The surface this nanobody covers lies near the N-terminus of its target, a DUF3168 domain-containing protein from Betaproteobacteria. It takes in one face of a helix, a glycine-rich loop, a short strand and the loop beyond.

Target sequence: MIQQDLFAALAGVAGGRVYPNVAPNNVQKPYVVYARVSSAPENTLADGAPIENTRLQVDCFDITYAAAVALAETVKAAMKSSAITHVLLLEQDQFEPEALLHRVILDFSIWN

Starting nanobody: EVQLVESGGGLVQAGGSLRLSCVASGIDISNDILAWYRQPPGNERDWVATIMDDFGAYADSVKGRFTVSRDNAKNTLYLQMNSLEPEDTATYYCWDKTNNIWGQGTLVTVSS

Co-folded model of the target and the binder:
């Protein structure tokens, strides 16, 4: 199941501060939040067997820009080391002024 | 009063086994994401294992030797530690990631 695979692939990044969907208040930095943005069945042209394409957003948060970028690199490495078929579609830098945190957004396309 | 209390630590020879328990009181941990961390003497706290529902994820250094589990009827998190090595010597902490609550720790000493 994709949720178990994502959990296993990402569980150790940010010193284990990885959260599905939402992080608790006052979470220690750095931390990572991941969420499934969409999931759609796709047929393969070769044999017609269905596969699912899942869009995964991974948000990497830290106090400094360099640290948030470094955290995003560890997420990419964790995904590369996993058995999950994926492509990184987008990497985008943001700053969250209300939280005073740097945020790096990774948008993956995943097939299972 | 909300508490997580670890127990089951002690002195064990290399190659031995221990089972750690973390009993929660004042809070129901049945739907929480829970984790074990360890702090070797003079070092920082390291991630060991995380459990989400019934699915565990493990640090590379403990894979195949340690198993995380829970018993929701007893409101308890477990860590079964097999094939212990001197490098496993540490204070072990349980963590309720969902509510950001730590236990007080239990010491494990593995002698050669």
């Amino acid at each position: 199941m994709i949720q178990q695979d994502l959990f296993a692939a990402l569980a150790g990044v940010a010193g284990g501060r990885v959260y599905p969907n939402v992080a608790p208040n006052n979470v220690q930095k750095p931390y990572v939040v991941y969420a499934r943005v969409s999931s759609a069945p796709e047929n393969t042209l070769a044999d017609g067997a269905p596969i699912e394409n899942t869009r995964l957003q991974v948000d990497c948060f830290d106090i400094t820009y360099a640290a948030a970028v470094a955290l995003a690199e560890t997420v990419k490495a964790a995904m590369k080391s996993s058995a999950i078929t994926h492509v990184l579609l987008l990497e985008q830098d943001q700053f969250e002024p209300e939280a005073l945190l740097h945020r790096v957004i990774l948008d993956f396309s995943i097939w299972n | 009063e909300v508490q997580l209390v670890e127990s089951g630590g002690g002195l064990v020879q290399a190659g031995g086994s221990l089972r750690l328990s973390c009993v929660a009181s004042g809070i129901d941990i049945s739907n929480d994401i829970l984790a074990w961390y360890r702090q070797p003497p003079g070092n920082e706290r390291d991630w060991v294992a995380t459990i989400m529902d019934d699915f565990g994820a493990y640090a590379d250094s403990v894979k195949g030797r340690f198993t995380v589990s829970r018993d929701n009827a007893k409101n308890t998190l477990y860590l079964q530690m097999n094939s212990l090595e001197p490098e496993d010597t540490a204070t072990y902490y349980c963590w309720d990631k969902t509510n950001n609550i730590w236990g007080q720790g239990t010491l494990v000493t593995v002698s050669s």

Residues are numbered sequentially along each chain, not by an antibody scheme. Every structure and outcome here comes from computation, and none from experiment.

## Position 57: glycine

Problem: A colleague expects the A57G mutant, in CDR2, to bind more poorly than the starting design. Does the prediction agree?

Solution: Yes, by a wide margin. Ala57 rests against the target's Phe7, and with glycine the complex cannot be modelled confidently. Losing the methyl group probably removes useful packing and loosens the backbone. The starting design remains the best so far.

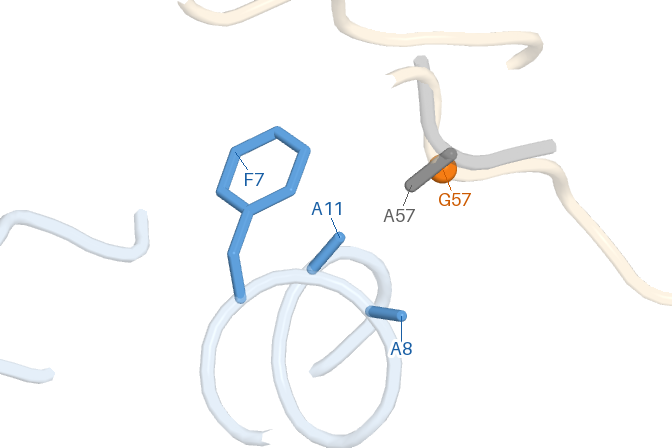
A57G near target Phe7, Ala8 and Ala11, with the old side chain gray, the new one orange and target residues blue. In every panel, a dashed line is a polar contact in that particular model; the discussion ignores those that don't recur across predictions.

## Position 98: phenylalanine

Problem: How would T98F, in CDR3, change the predicted interaction?

Solution: It would weaken it. Thr98 only grazes the target's Pro24. A ring might offer more surface, yet the mutant has no reliable binding pose, so we keep threonine.

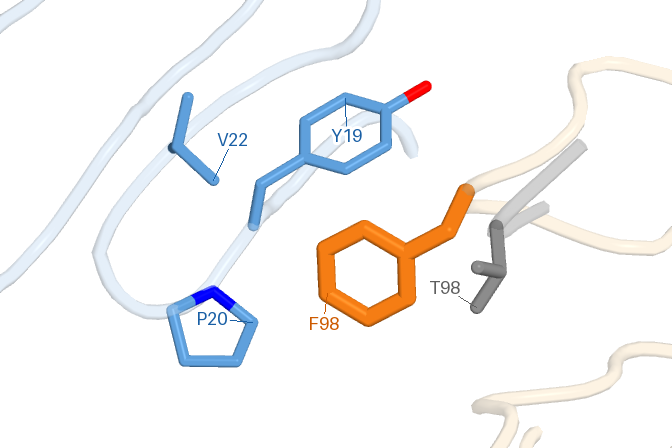
T98F near target Tyr19, Pro20 and Val22.

## Position 97: phenylalanine

Problem: Going by the prediction, would we regret ordering K97F, also in CDR3?

Solution: Probably, as predicted binding is far worse. Lys97 hydrogen-bonds to the backbone of target Gly16 and Val18 and lies against target Tyr19. Phenylalanine's side chain cannot donate such bonds, which may explain why no dependable pose emerges.

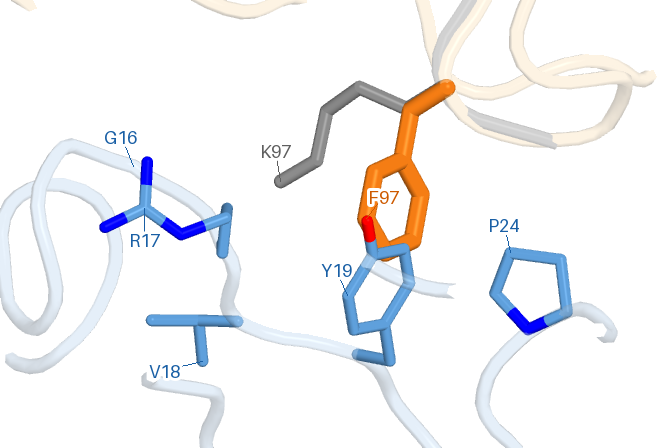
K97F, overlaid on the earlier pose, with target Gly16, Arg17, Val18, Tyr19 and Pro24.

## Position 97: isoleucine

Problem: Relative to the best design so far, is K97I modelled as a tighter or a looser binder?

Solution: Much looser, and its placement is uncertain. Isoleucine offers hydrocarbon, as lysine's stem does, but it is shorter, branched and without an amine for the target's backbone carbonyls.

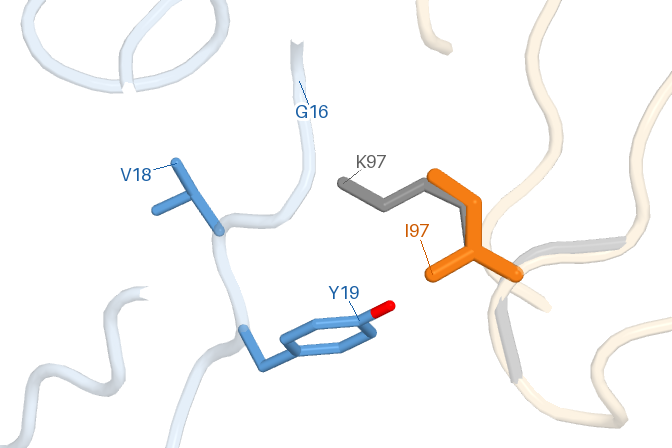
K97I, overlaid on the earlier pose, with target Gly16, Val18 and Tyr19.

## Position 98: arginine

Problem: Does T98R show enhanced predicted affinity?

Solution: No, it is greatly diminished, with no trustworthy pose. Threonine's faint contact with target Pro24 hardly explains this. Since phenylalanine also loses, a large side chain here may disturb CDR3.

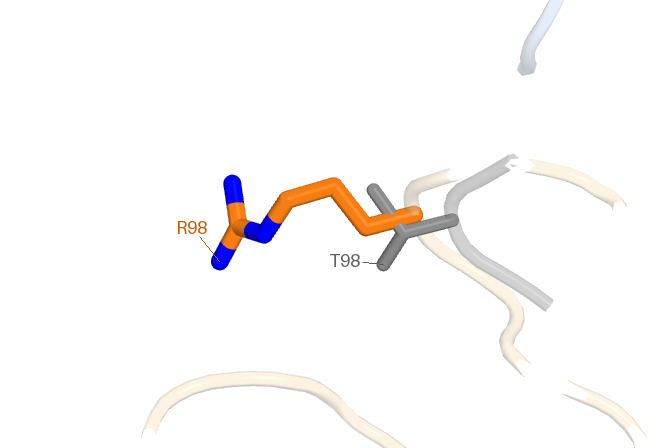
T98R, with no target residue close enough to be drawn.

## Position 97: asparagine

Problem: Is predicted binding preserved, improved or reduced following K97N?

Solution: Sharply reduced, and the binder's position becomes doubtful. Asparagine can donate hydrogen bonds, but it is uncharged and probably too short to reach target Gly16 and Val18 as lysine does. Polarity alone seems insufficient.

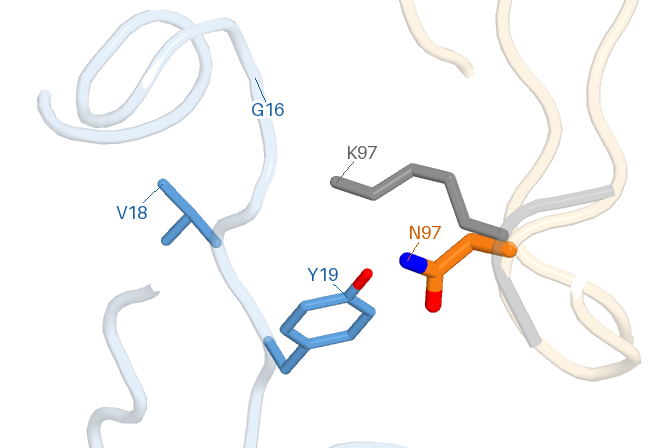
K97N, overlaid on the earlier pose, with target Gly16, Val18 and Tyr19.

## Position 55: isoleucine

Problem: Is a colleague right to expect F55I, in CDR2, to bind more poorly than the best design so far?

Solution: Yes, predicted binding falls. Phe55 lies against Gln4 on the target's helix, while the mutant yields no convincing pose. A flat ring may cover this surface better than a branched chain.

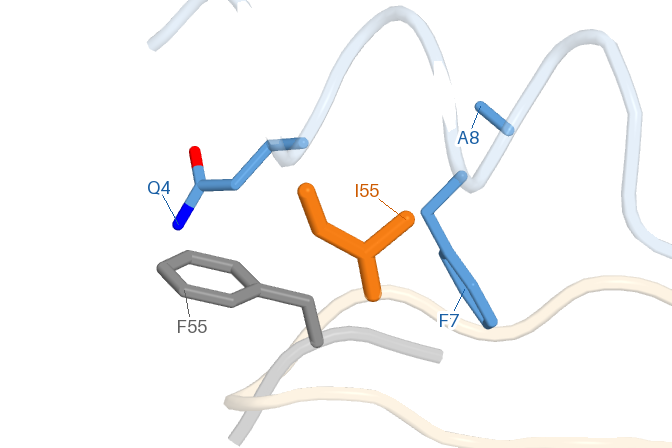
F55I near target Gln4, Phe7 and Ala8.

## Position 100: arginine

Problem: What would N100R, in CDR3, do to the modelled interaction?

Solution: It would weaken it greatly. Asn100 just brushes the target's Asn25 and Asn26, and with arginine the pose is unresolved. A long, charged side chain may fit badly beside this loop.

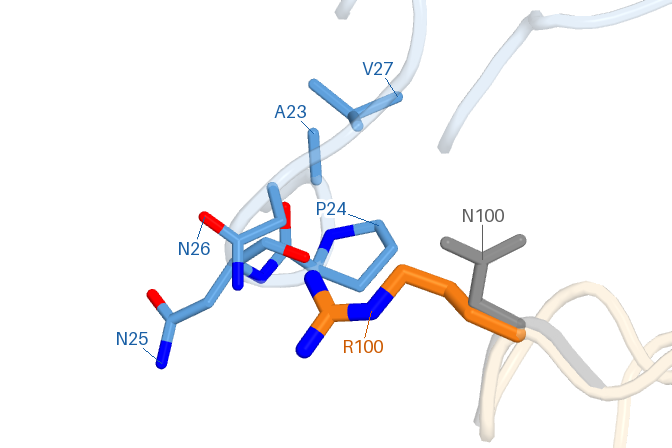
N100R, overlaid on the earlier pose, with the target loop from Ala23 to Val27.

## Position 97: tryptophan

Problem: Is K97W an order we would regret, judging by computed binding?

Solution: Probably, since computed binding drops steeply and no pose is secure. Tryptophan has a hydrogen-bond donor, but its rigid ring is unlikely to reach the backbone of target Gly16 and Val18 as flexible lysine does.

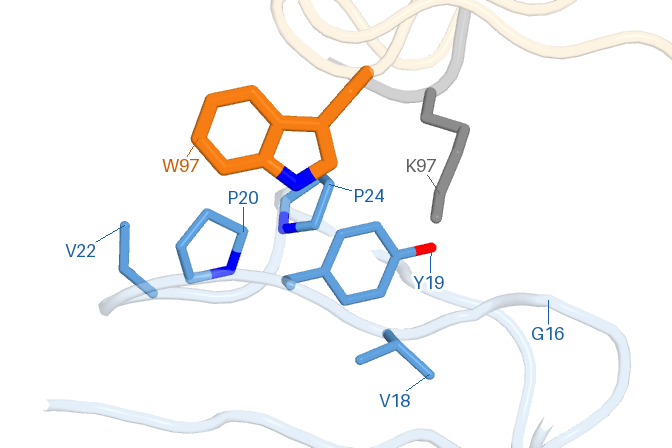
K97W near target Gly16, Val18, Tyr19, Pro20, Val22 and Pro24.

## Position 100: lysine

Problem: Is the N100K mutant predicted to bind more tightly or more loosely?

Solution: Far more loosely. Asparagine's light touch on target Asn25 and Asn26 gives way to an uncertain pose. Lysine shares arginine's length and charge, and either could be responsible. We still hold the starting design.

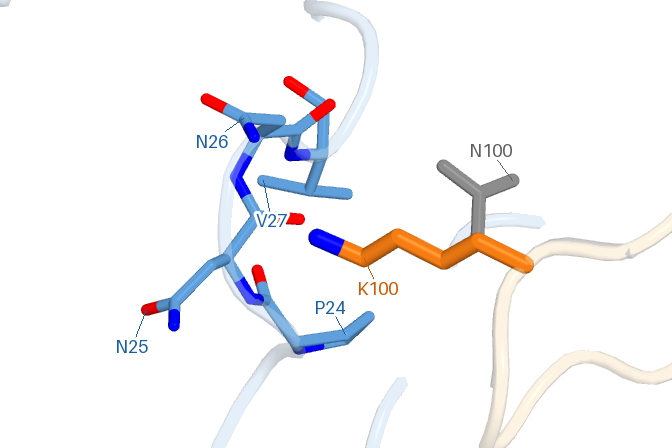
N100K, overlaid on the earlier pose, with target Pro24, Asn25, Asn26 and Val27.

## Position 50: aspartate

Problem: Does T50D, in CDR2, enhance predicted affinity over the best design so far?

Solution: Yes, and this mutant becomes the best design so far. Aspartate sits against target Phe7, as threonine does. Elsewhere, the binder's Ile33 gains contact with target Phe7, Ala57 with target Ala8, and Trp95 with target Gly16. Meanwhile the binder's Trp47 leaves target Gly16, and Lys97 loses its bond to target Val18 and its packing on target Tyr19.

A carboxylate is no natural partner for a phenyl ring, so the benefit may come from the binder settling differently against the helix.

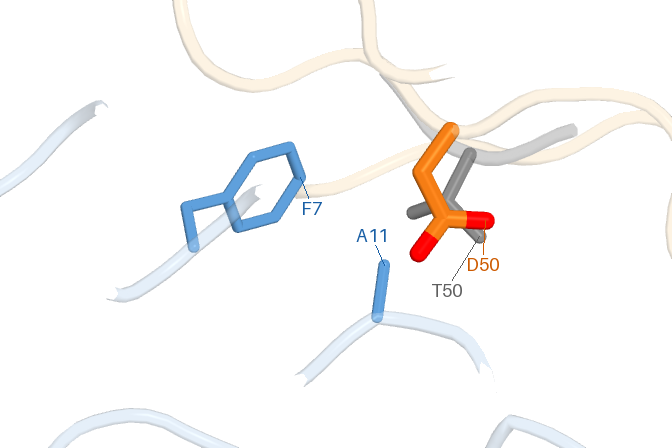
T50D near target Phe7 and Ala11.

## Position 50: proline

Problem: Following D50P, is predicted binding preserved, improved or reduced?

Solution: Greatly improved, and we carry proline forward. It too meets target Phe7, while the binder's Tyr37 picks up packing on target Gly15 and Lys97 regains its bond to the backbone of target Val18.

Proline's nonpolar ring plausibly suits an aromatic neighbour and avoids burying a charge. Hydrophobicity cannot be the whole story, however, because aspartate outperforms threonine. Local shape probably matters too.

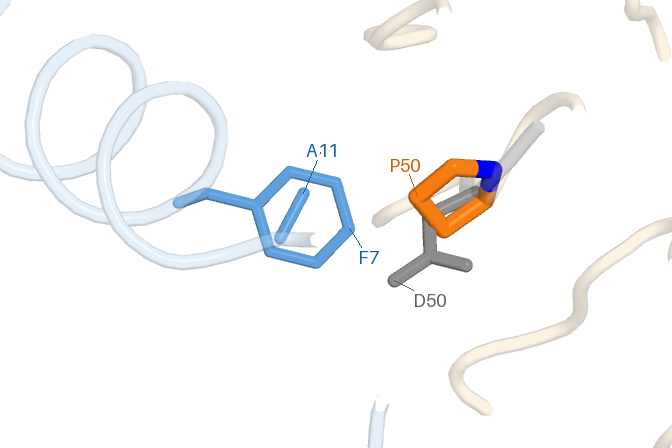
D50P near target Phe7 and Ala11.

## Position 97: leucine

Problem: A colleague expects K97L to bind more poorly than the best design so far, now carrying Pro50. Do the calculations agree?

Solution: They do, so lysine stays. Leucine keeps the packing on target Tyr19 and hydrogen-bonds to it through its own backbone. But the bonds to target Gly16 and Val18 disappear, and the binder's Phe55 loses touch with target Ala8. Contact with the tyrosine apparently cannot make up for the missing amine.

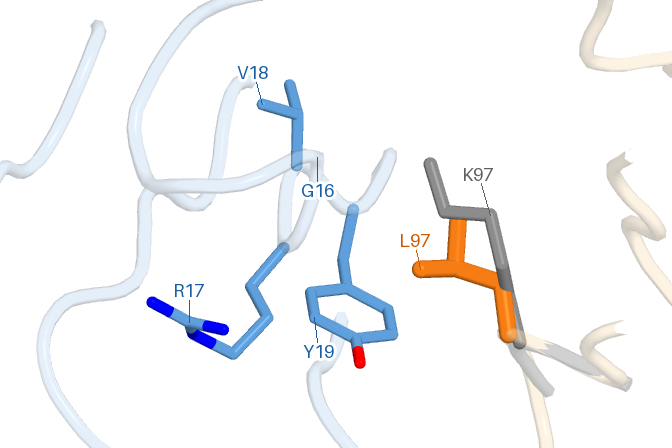
K97L near target Gly16, Arg17, Val18 and Tyr19.

## Position 52: glutamine

Problem: How would M52Q, in CDR2, alter the computed interaction?

Solution: It would weaken it, so we retain methionine. Met52 touches both Gln4 and Phe7 of the target, whereas glutamine touches only Phe7. The side chains are similar in length, but a polar amide probably suits this aromatic patch less than a pliable thioether.

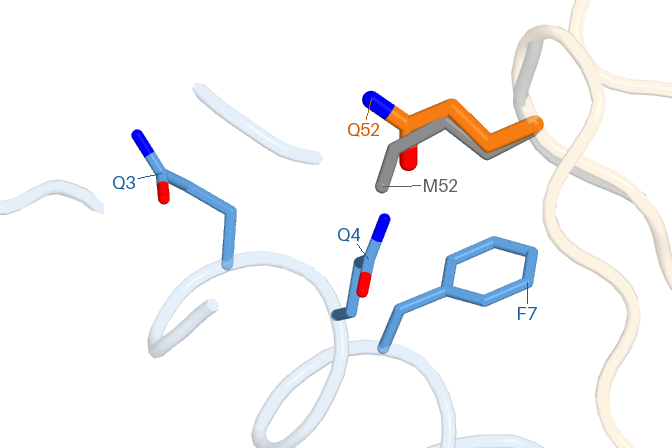
M52Q near target Gln3, Gln4 and Phe7.

## Position 95: valine

Problem: Would we regret ordering W95V, in CDR3, on its predicted binding?

Solution: No, predicted binding improves, and this mutant becomes the best design so far. Trp95 presses against target Gly16 and Arg17, while valine makes no lasting target contact. The binder's Trp47 regains target Gly16, although Tyr37 gives up its packing on target Gly15.

The contacts alone do not explain the gain. Perhaps the bulky indole crowds the glycine-rich loop, and removing it lets the neighbours fit better.

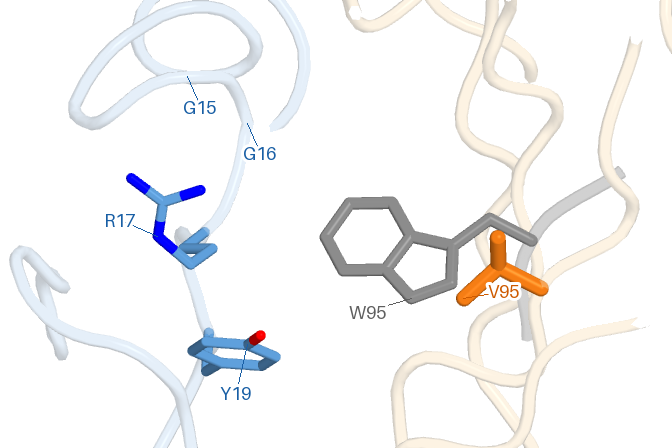
W95V near target Gly15, Gly16, Arg17 and Tyr19.

## Position 97: tyrosine

Problem: Against the best design so far, is K97Y expected to be a tighter or a looser binder?

Solution: Much looser, with no credible pose, so the replacement is dropped. Tyrosine's hydroxyl can donate a hydrogen bond, but on a stiff, neutral ring it seems unable to reproduce lysine's hold on target Gly16, Val18 and Tyr19.

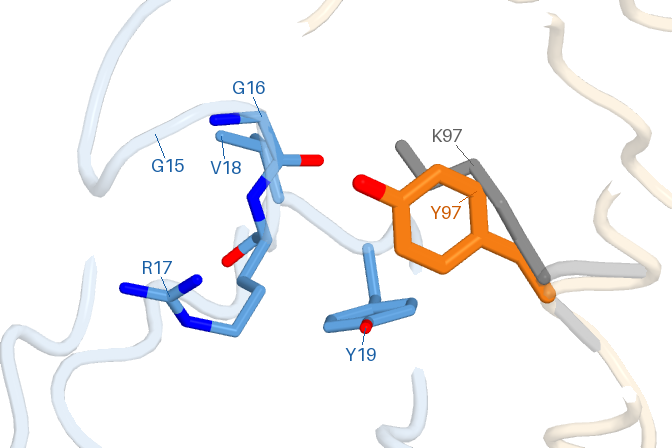
K97Y, overlaid on the earlier pose, with target Gly15 through Tyr19.

## What this target wants

The best design overall carries T50P, reached by way of aspartate, and W95V. It is predicted to bind far better than the start, with a confidently modelled interface.

Final nanobody: EVQLVESGGGLVQAGGSLRLSCVASGIDISNDILAWYRQPPGNERDWVAPIMDDFGAYADSVKGRFTVSRDNAKNTLYLQMNSLEPEDTATYYCVDKTNNIWGQGTLVTVSS

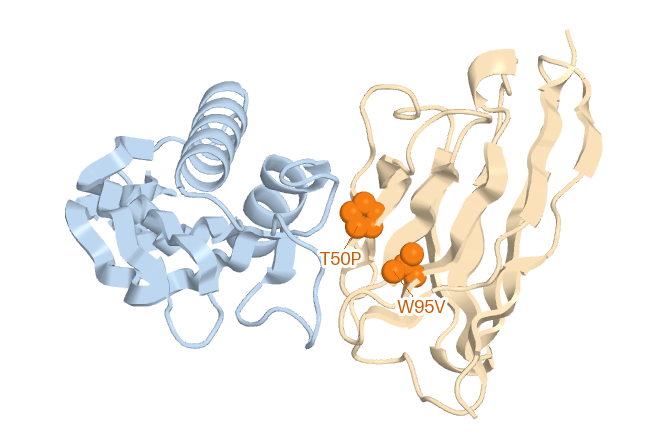
The final complex, with the target pale blue, the binder pale orange and side chains that differ from the start as orange spheres.

On the helix, the predictions favor a largely nonpolar cluster around target Phe7, formed by the binder's Ile33, Pro50, Met52, Phe55 and Ala57. Proline is the best residue tried at 50, while glutamine at 52, isoleucine at 55 and glycine at 57 each lower predicted binding.

Along the glycine-rich loop and strand, they favor hydrogen bonds to the target's backbone. Framework Tyr37 bonds to target Gly15 and Gly16, with Trp47 packed alongside, though neither binder position is varied here. The binder's Lys97 bonds to target Gly16 and Val18 while resting on target Tyr19. It outperforms every replacement tried, suggesting a need for a long, flexible, charged donor.

Elsewhere in CDR3, the predictions favor modest side chains: valine over tryptophan at 95, threonine at 98, and asparagine at 100, which in the final model lies against target Pro24 and bonds to the backbone of target Asn26. They argue against phenylalanine or arginine at 98, and against long, positively charged residues at 100.